# Side-chain swaps in a nanobody against a VbhA domain protein

The starting design is a nanobody (VHH) modelled against the antitoxin VbhA domain-containing protein of Suttonella indologenes. All structures and binding outcomes here are computed predictions, with no affinity measurements behind them. Residues are numbered sequentially along each chain, without an antibody numbering scheme.

Target: MTASPITAKEKRIRLIAVNQVLNVIRGKGYEPSPAMRAAYDRYINGEIEWDMCKELVKKIAAKESQQNKSISGK

Starting nanobody: EVQLQASGGGLVQAGGSLRLSCAASRSLSDFFRVGWYRQAPGKQRELVASISLGGRTYYPDSVKGRFAISRDNAENTVYLQMNSLKPEDTAVYYCNTVDFDGSEFWGQGTQVTVSS

Structure prediction before any mutation:
């Protein structure tokens, strides 16, 4: 399955939807990392669809929680 | 769609302890935050403990030092250890998860009653 081209109107709709999601997440005390925000940007730009974006964000968040534990060790 | 099964409530004397469990139907790594709320009759539902995907915990002052949240990712279960219980801890306790799409999911409540 390949991504379809996205119109400027759809891009704006996706931007608004992502901003609402980020507001909820931040309101619950979680700050998305730059890598997670880049995944949301790929959805906004039509490179991936929402289901793929959500799975990618979950994988990035899980990987970063493991890396943060290793890096900060102490 | 997430199903959350909260259990472990009951009647306990003041000063006692209870451990609540919340089993999730999906991996706990699907949620950036998992928490416990409580609601006493005539009061608003309030957060009493949460744990982030990275393991950071939060407690309001009313339970800090007495309650401890933990999780077992292999069993998809989150726990609330409640110690030094007081009558004001009497409430229905609910577990809650928050997905990365902003969706919240709630379990059925479990009654905790602390008698003096």
């Amino acid at each position: 399955m390949t991504a379809s081209p996205i119109t400027a109107k759809e891009k704006r709709i996706r931007l608004i939807a992502v901003n609402q999601v980020l507001n909820v997440i931040r309101g619950k005390g979680y700050e998305p990392s730059p890598a997670m925000r880049a995944a949301y940007d790929r959805y906004i730009n039509g490179e991936i669809e929402w289901d793929m974006c959500k799975e990618l964000v979950k994988k990035i968040a899980a990987k970063e929680s493991q890396q943060n534990k290793s890096i900060s060790g102490k | 769609e997430v199903q959350l099964q909260a259990s472990g409530g009951g009647l306990v004397q003041a000063g006692g302890s209870l451990r609540l469990s919340c089993a999730a139907s999906r991996s706990l790594s699907d949620f950036f935050r998992v928490g416990w709320y409580r609601q006493a009759p005539g009061k608003q539902r309030e957060l009493v403990a949460s744990i982030s995907l990275g393991g950071r915990t939060y407690y309001p002052d009313s339970v800090k030092g007495r309650f401890a949240i933990s999780r077992d990712n292999a069993e998809n279960t989150v726990y609330l250890q409640m110690n030094s219980l007081k009558p004001e801890d009497t409430a229905v306790y609910y577990c809650n998860t928050v997905d990365f799409d902003g969706s919240e999911f709630w379990g059925q409540g479990t009654q905790v009653t602390v008698s003096s």

The nanobody sits across a largely helical surface. In CDR1, Phe32 rests against target Ile25, Lys28 and Tyr30, while Arg33 hydrogen-bonds to the Lys28 backbone, close to that lysine's like charge. Leu53 of CDR2 covers target Ala61. In CDR3, Phe100 meets target Tyr30, Met36, Val57 and Ala61, and Asp99, Asp101 and Glu104 form salt bridges with target Lys58, Lys54 and Lys28, respectively.

Each trial is compared with the baseline, the best design up to that point. Swaps always refer to nanobody residues.

## Trial 1: Phe32→Leu/Gly102→Ala

This pair reduces predicted binding. It removes the CDR1 ring and adds a methyl group where CDR3 grazes target Val21 and Val24. The variant cannot be placed reliably, so its contacts offer no explanation.

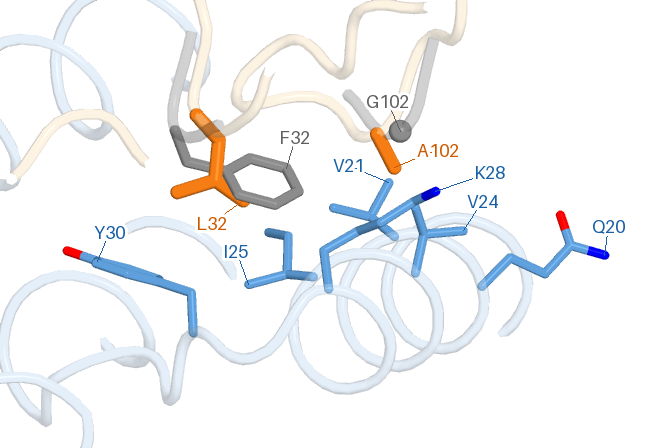
Phe32→Leu/Gly102→Ala near target Val21, Val24, Ile25 and Tyr30, with old side chains gray, new ones orange and target residues blue. Each close-up shows one of several predicted models, with close polar atoms joined by dashes; the text goes by what most predictions agree on, which may be fewer bonds.

## Trial 2: Arg33→Tyr

With tyrosine here, predicted affinity increases greatly, and the variant becomes the baseline. The ring gives up arginine's backbone hydrogen bond but lies against both target Lys28 and Tyr30. Added packing and relief of charge repulsion probably both help. The pose shifts: Phe32 reaches target Met36, framework Tyr37 hydrogen-bonds to target Lys28, and Ser50 gains a backbone hydrogen bond with target Tyr30.

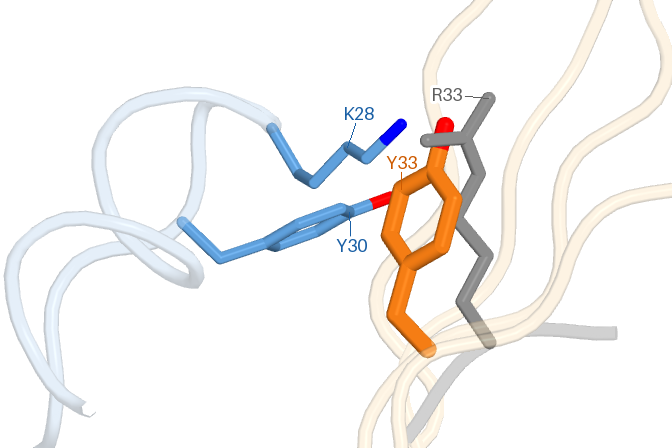
Arg33→Tyr beside target Lys28 and Tyr30.

## Trial 3: Asp101→Ile

Predicted binding is sharply reduced. In the baseline, Asp101 hydrogen-bonds to target Trp50 and pairs with target Lys54. An isoleucine side chain can do neither, a likely cause, although the variant has no dependable pose.

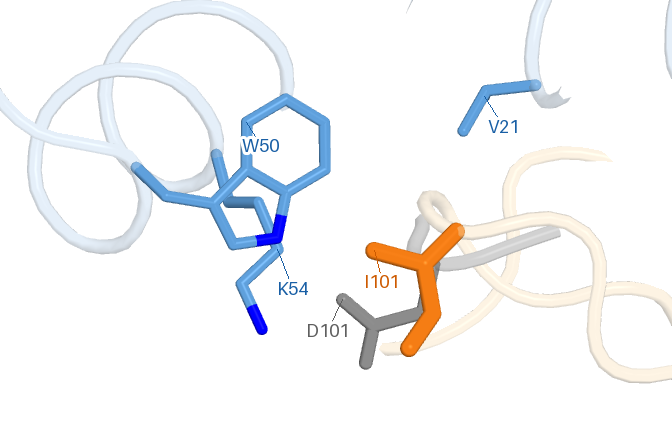
Asp101→Ile, laid onto the earlier design's pose, near target Trp50 and Lys54.

## Trial 4: Phe32→Ile

Isoleucine brings a large decrease in predicted affinity. Phe32 spans target Ile25, Met36 and Val57, whereas Ile32 meets Ile25 and Tyr30. The shorter, branched side chain seems unable to fill the same hydrophobic patch.

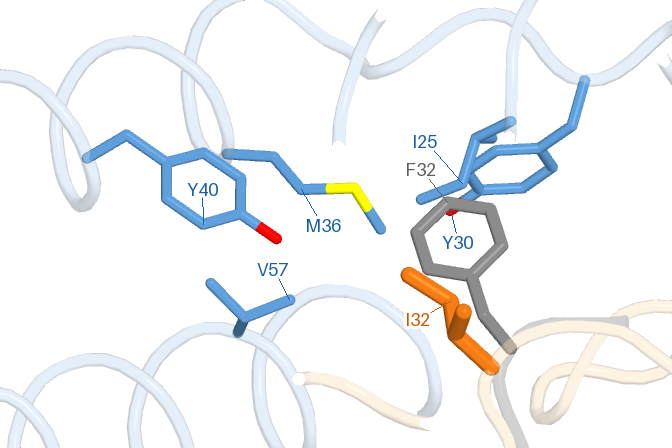
Phe32→Ile among target Ile25, Tyr30, Met36 and Val57.

## Trial 5: Tyr33→Asp/Phe100→Asn

Predicted binding is heavily reduced, and no reliable pose emerges. Small polar groups replace both Tyr33 and the Phe100 ring, which in the baseline lies along target Lys54, Val57 and Lys58. Either loss could be responsible.

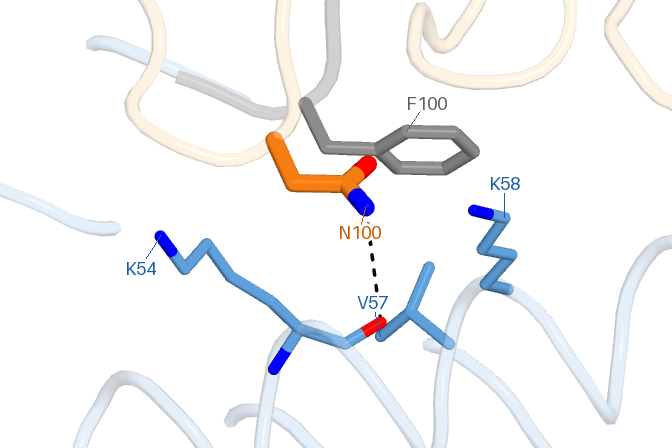
Phe100→Asn near target Lys54, Val57 and Lys58.

## Trial 6: Phe32→Tyr

Adding a hydroxyl decreases predicted affinity. The ring keeps target Ile25 and Met36 but loses Val57, suggesting that a polar tip suits this nonpolar patch poorly.

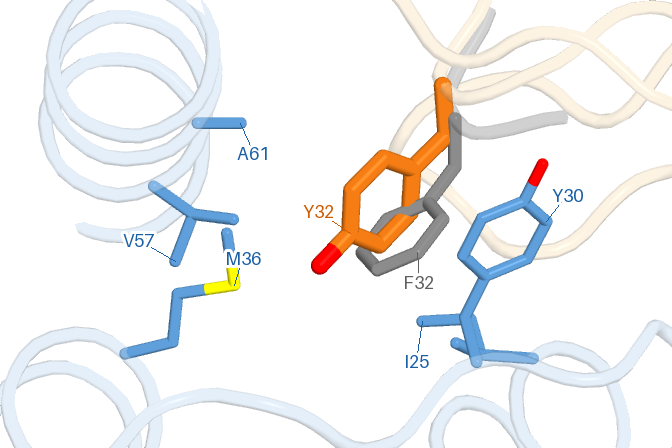
Phe32→Tyr near target Ile25, Met36 and Val57.

## Trial 7: Ser29→Asn/Asp101→Phe

Together these swaps greatly reduce predicted binding. In a shifted pose, Asn29 reaches target Ala62 and hydrogen-bonds to Ser65, where serine only brushed target Lys58. Phe101 contacts target Tyr40, Trp50, Lys54 and Val57, but without aspartate's salt bridge or hydrogen bond. The new contacts apparently fail to compensate.

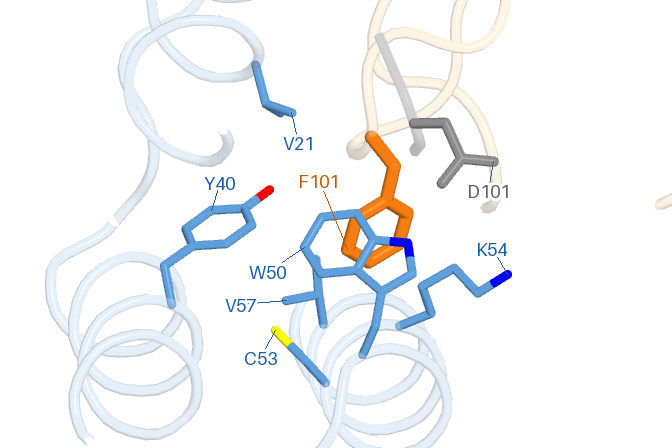
Asp101→Phe among target Tyr40, Trp50, Lys54 and Val57.

## Trial 8: Ser29→Asp/Val98→Ile

Predicted affinity decreases steeply. The pair puts a negative charge near target Lys58 and enlarges the CDR3 residue resting on target Val24. Both look chemically reasonable, and without a trustworthy pose the result remains unexplained.

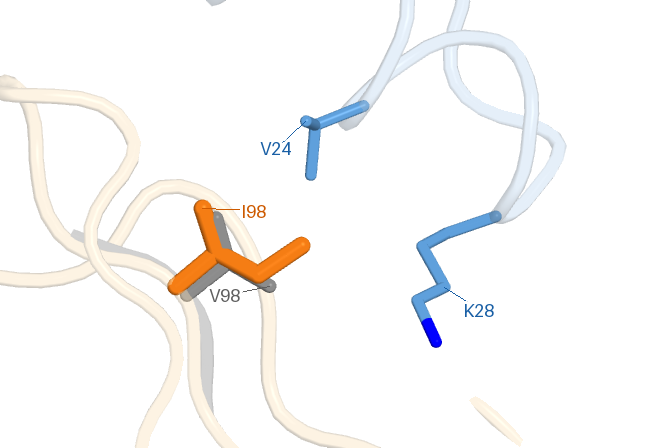
Val98→Ile beside target Val24 and Lys28.

## Trial 9: Phe100→His/Asp101→Thr

This CDR3 pair leaves predicted binding much reduced and the pose uncertain. Histidine offers target Val57 a more polar ring, and threonine cannot form a salt bridge with target Lys54. Their effects cannot be separated.

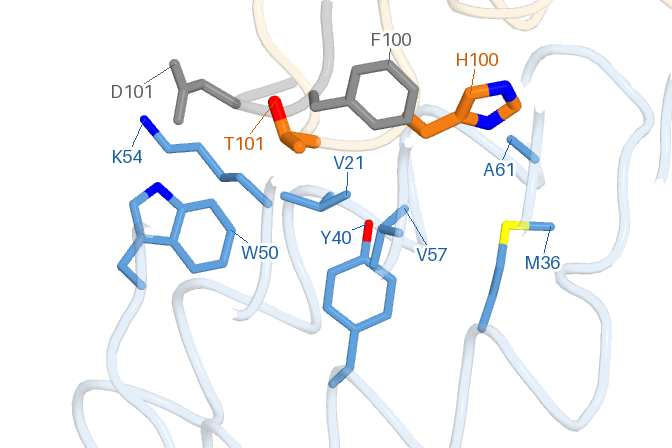
Phe100→His/Asp101→Thr near target Trp50, Lys54 and Val57.

## Trial 10: Tyr33→Lys/Ile51→Leu

The result is a large decrease in predicted affinity. Like the original arginine, Lys33 hydrogen-bonds to the backbone of target Lys28 but misses Tyr30, and it brings back a positive charge. Leu51 makes no lasting target contact, and the pose shifts. The pattern suggests position 33, without isolating it.

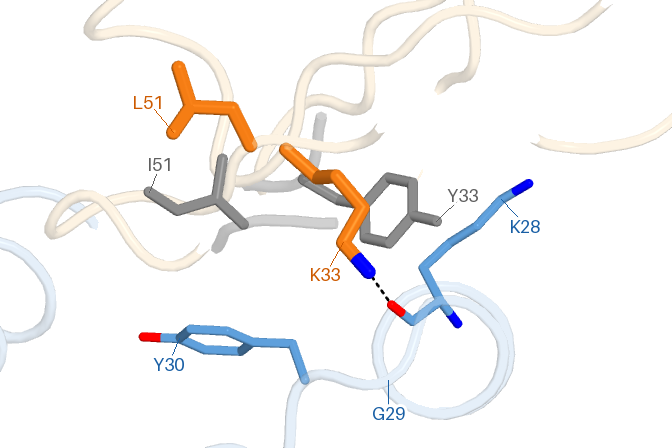
Tyr33→Lys/Ile51→Leu near target Lys28, Gly29 and Tyr30.

## Trial 11: Ile51→Leu/Leu53→Gly

Predicted binding is improved, and both CDR2 swaps enter the baseline. Leu51 only skims target Tyr30, as isoleucine did. Gly53 gives up close packing against target Ala61, but neighboring Gly54 gains a backbone-to-backbone hydrogen bond with target Ser65, and Val98 reaches target Ile25. The loop may settle closer to the helix, though neither swap is tested alone.

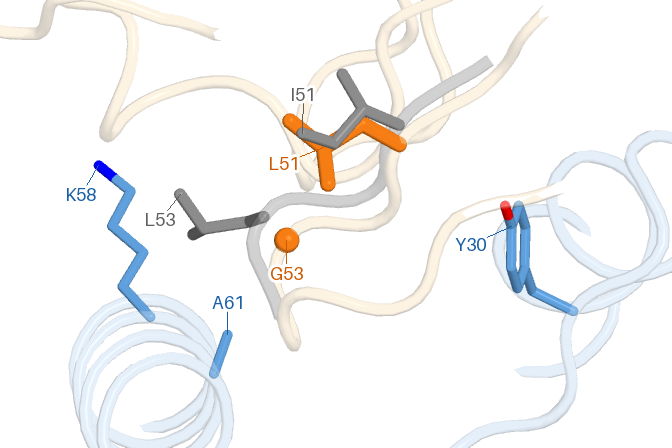
Ile51→Leu/Leu53→Gly near target Tyr30, Lys58 and Ala61.

## Trial 12: Asp30→Asn/Phe100→Leu

Predicted affinity decreases markedly. Asparagine removes the charge that pairs Asp30 with target Lys58, while leucine offers less surface to target Lys54, Val57 and Lys58. No reliable pose is available to show which matters more.

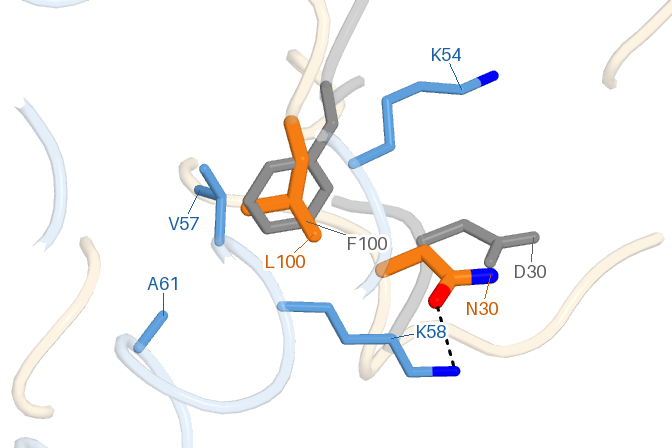
Asp30→Asn/Phe100→Leu near target Lys54, Val57 and Lys58.

## Trial 13: Tyr33→Gln

Glutamine strongly reduces predicted binding. It contacts target Ile25 and hydrogen-bonds to the Lys28 backbone but leaves Tyr30, which also loses its hydrogen bonds with the nanobody's Ser50 and Arg56. Since glutamine is neutral, avoiding positive charge appears insufficient here; packing against target Tyr30 probably matters too.

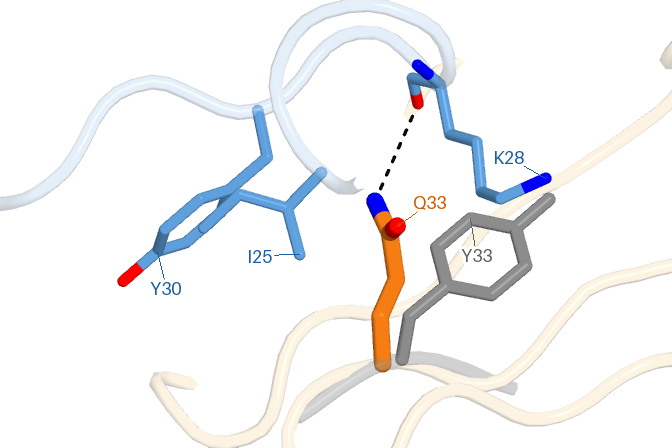
Tyr33→Gln beside target Ile25, Lys28 and Tyr30.

## Trial 14: Asp101→Phe

On its own, this swap greatly decreases predicted affinity. The ring lies against target Trp50, Lys54 and Val57, but the polar bonds vanish and the pose shifts, pulling Phe32 off target Met36. With the isoleucine result, this suggests that hydrophobic bulk cannot replace the carboxylate.

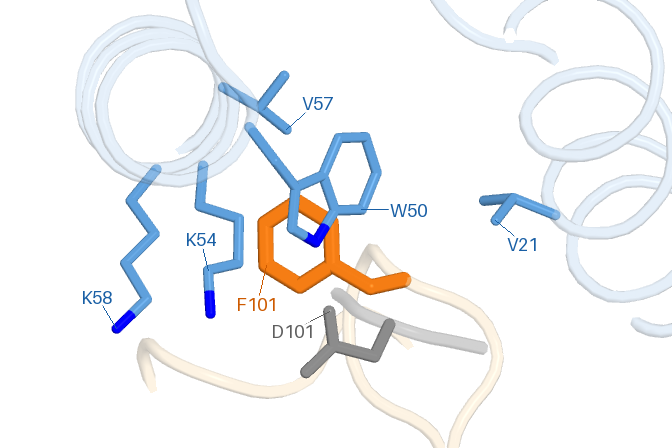
Asp101→Phe near target Trp50, Lys54 and Val57.

## Trial 15: Phe32→Val/Thr57→Phe

Predicted binding is severely reduced. Val32, like Ile32 earlier, meets target Ile25 and Tyr30 but falls short of Met36. In CDR2, Phe57 trades threonine's glancing contact with target Tyr30 for packing against Lys74, and the pose shifts. Either swap may contribute.

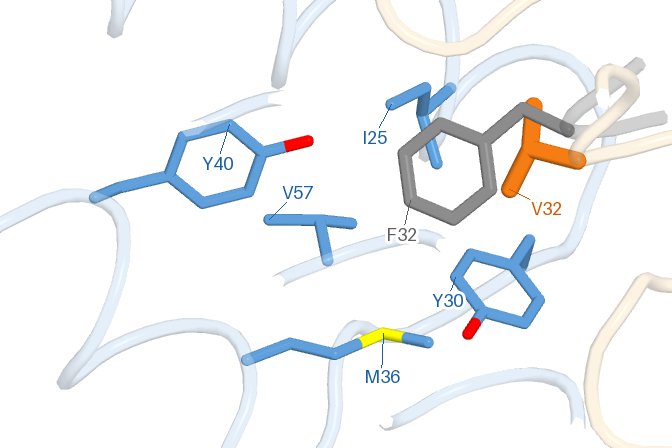
Phe32→Val near target Ile25, Tyr30 and Met36.

## Trial 16: Tyr33→Trp/Thr57→Phe

These larger rings decrease predicted affinity. Trp33 keeps target Lys28 but loses Tyr30, and Phe57 finds no steady partner. Aromatic character at position 33 evidently does not guarantee contact with target Tyr30.

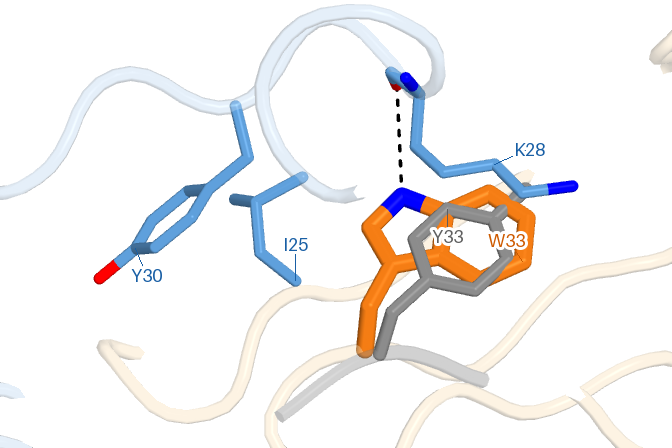
Tyr33→Trp beside target Ile25, Lys28 and Tyr30.

## Trial 17: Leu51→Phe/Gly54→Glu

Predicted binding is reduced. Phe51 remains at the edge of target Tyr30, while Glu54 keeps the backbone hydrogen bonds with target Ser65 and Asn68 and adds contact with Ala61. These contacts do not explain the decrease.

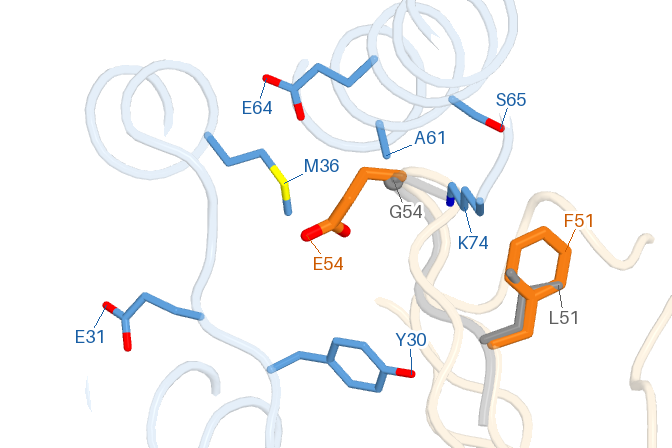
Leu51→Phe/Gly54→Glu near target Tyr30, Ala61, Glu64 and Ser65.

## Trial 18: Tyr33→Val/Gly53→Leu

Predicted affinity increases, and both swaps are kept. Val33 retains target Lys28 and Tyr30 and adds Ile25, while the restored Leu53 lies against target Lys58 and Ala62. Phe32 gains target Val21 and Tyr30. Broader nonpolar packing seems to outweigh losing the Asp30 salt bridge and Ser50's hydrogen bonds with target Tyr30, though neither swap can be credited alone.

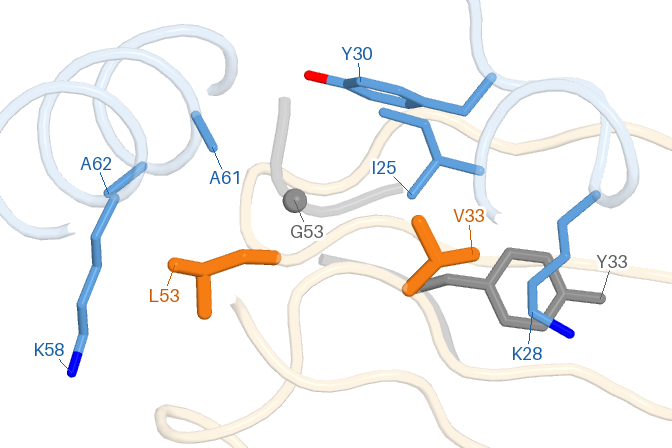
Tyr33→Val/Gly53→Leu near target Ile25, Lys28, Tyr30, Lys58 and Ala62.

## The final design

The trial 18 variant is the best overall, with a confidently modelled interface and predicted binding much improved over the start. Its net changes are Arg33→Val/Ile51→Leu.

Final nanobody: EVQLQASGGGLVQAGGSLRLSCAASRSLSDFFVVGWYRQAPGKQRELVASLSLGGRTYYPDSVKGRFAISRDNAENTVYLQMNSLKPEDTAVYYCNTVDFDGSEFWGQGTQVTVSS

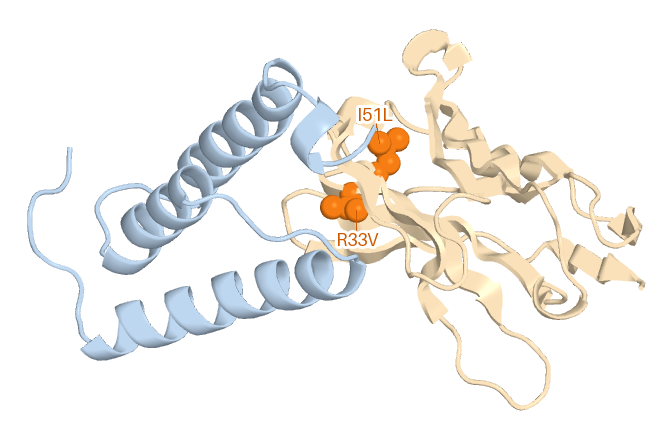
The final complex, with the target pale blue, the nanobody pale orange and side chains that differ from the start as orange spheres.

## What the target wants from a binder

The predictions favor phenylalanine at position 32, on the hydrophobic patch around target Ile25, Met36 and Val57, and aspartate at 101, facing target Trp50 and Lys54. Position 33 does best with an uncharged side chain that packs against both target Lys28 and Tyr30, as tyrosine and valine do. Phenylalanine at 100 also appears worth keeping, although it is only ever replaced in paired swaps.

Around this core, the final model has nanobody Tyr37, Asn96 and Glu104 giving target Lys28 polar partners, Arg56 pairing with target Glu64, and the Gly54 backbone bonding to target Ser65. Position 53 accommodates glycine or leucine, depending on the accompanying swaps.

The predictions disfavor smaller or hydroxyl-bearing residues at 32, positive or long polar side chains at 33, and hydrophobic replacements at 101, even when these add contacts.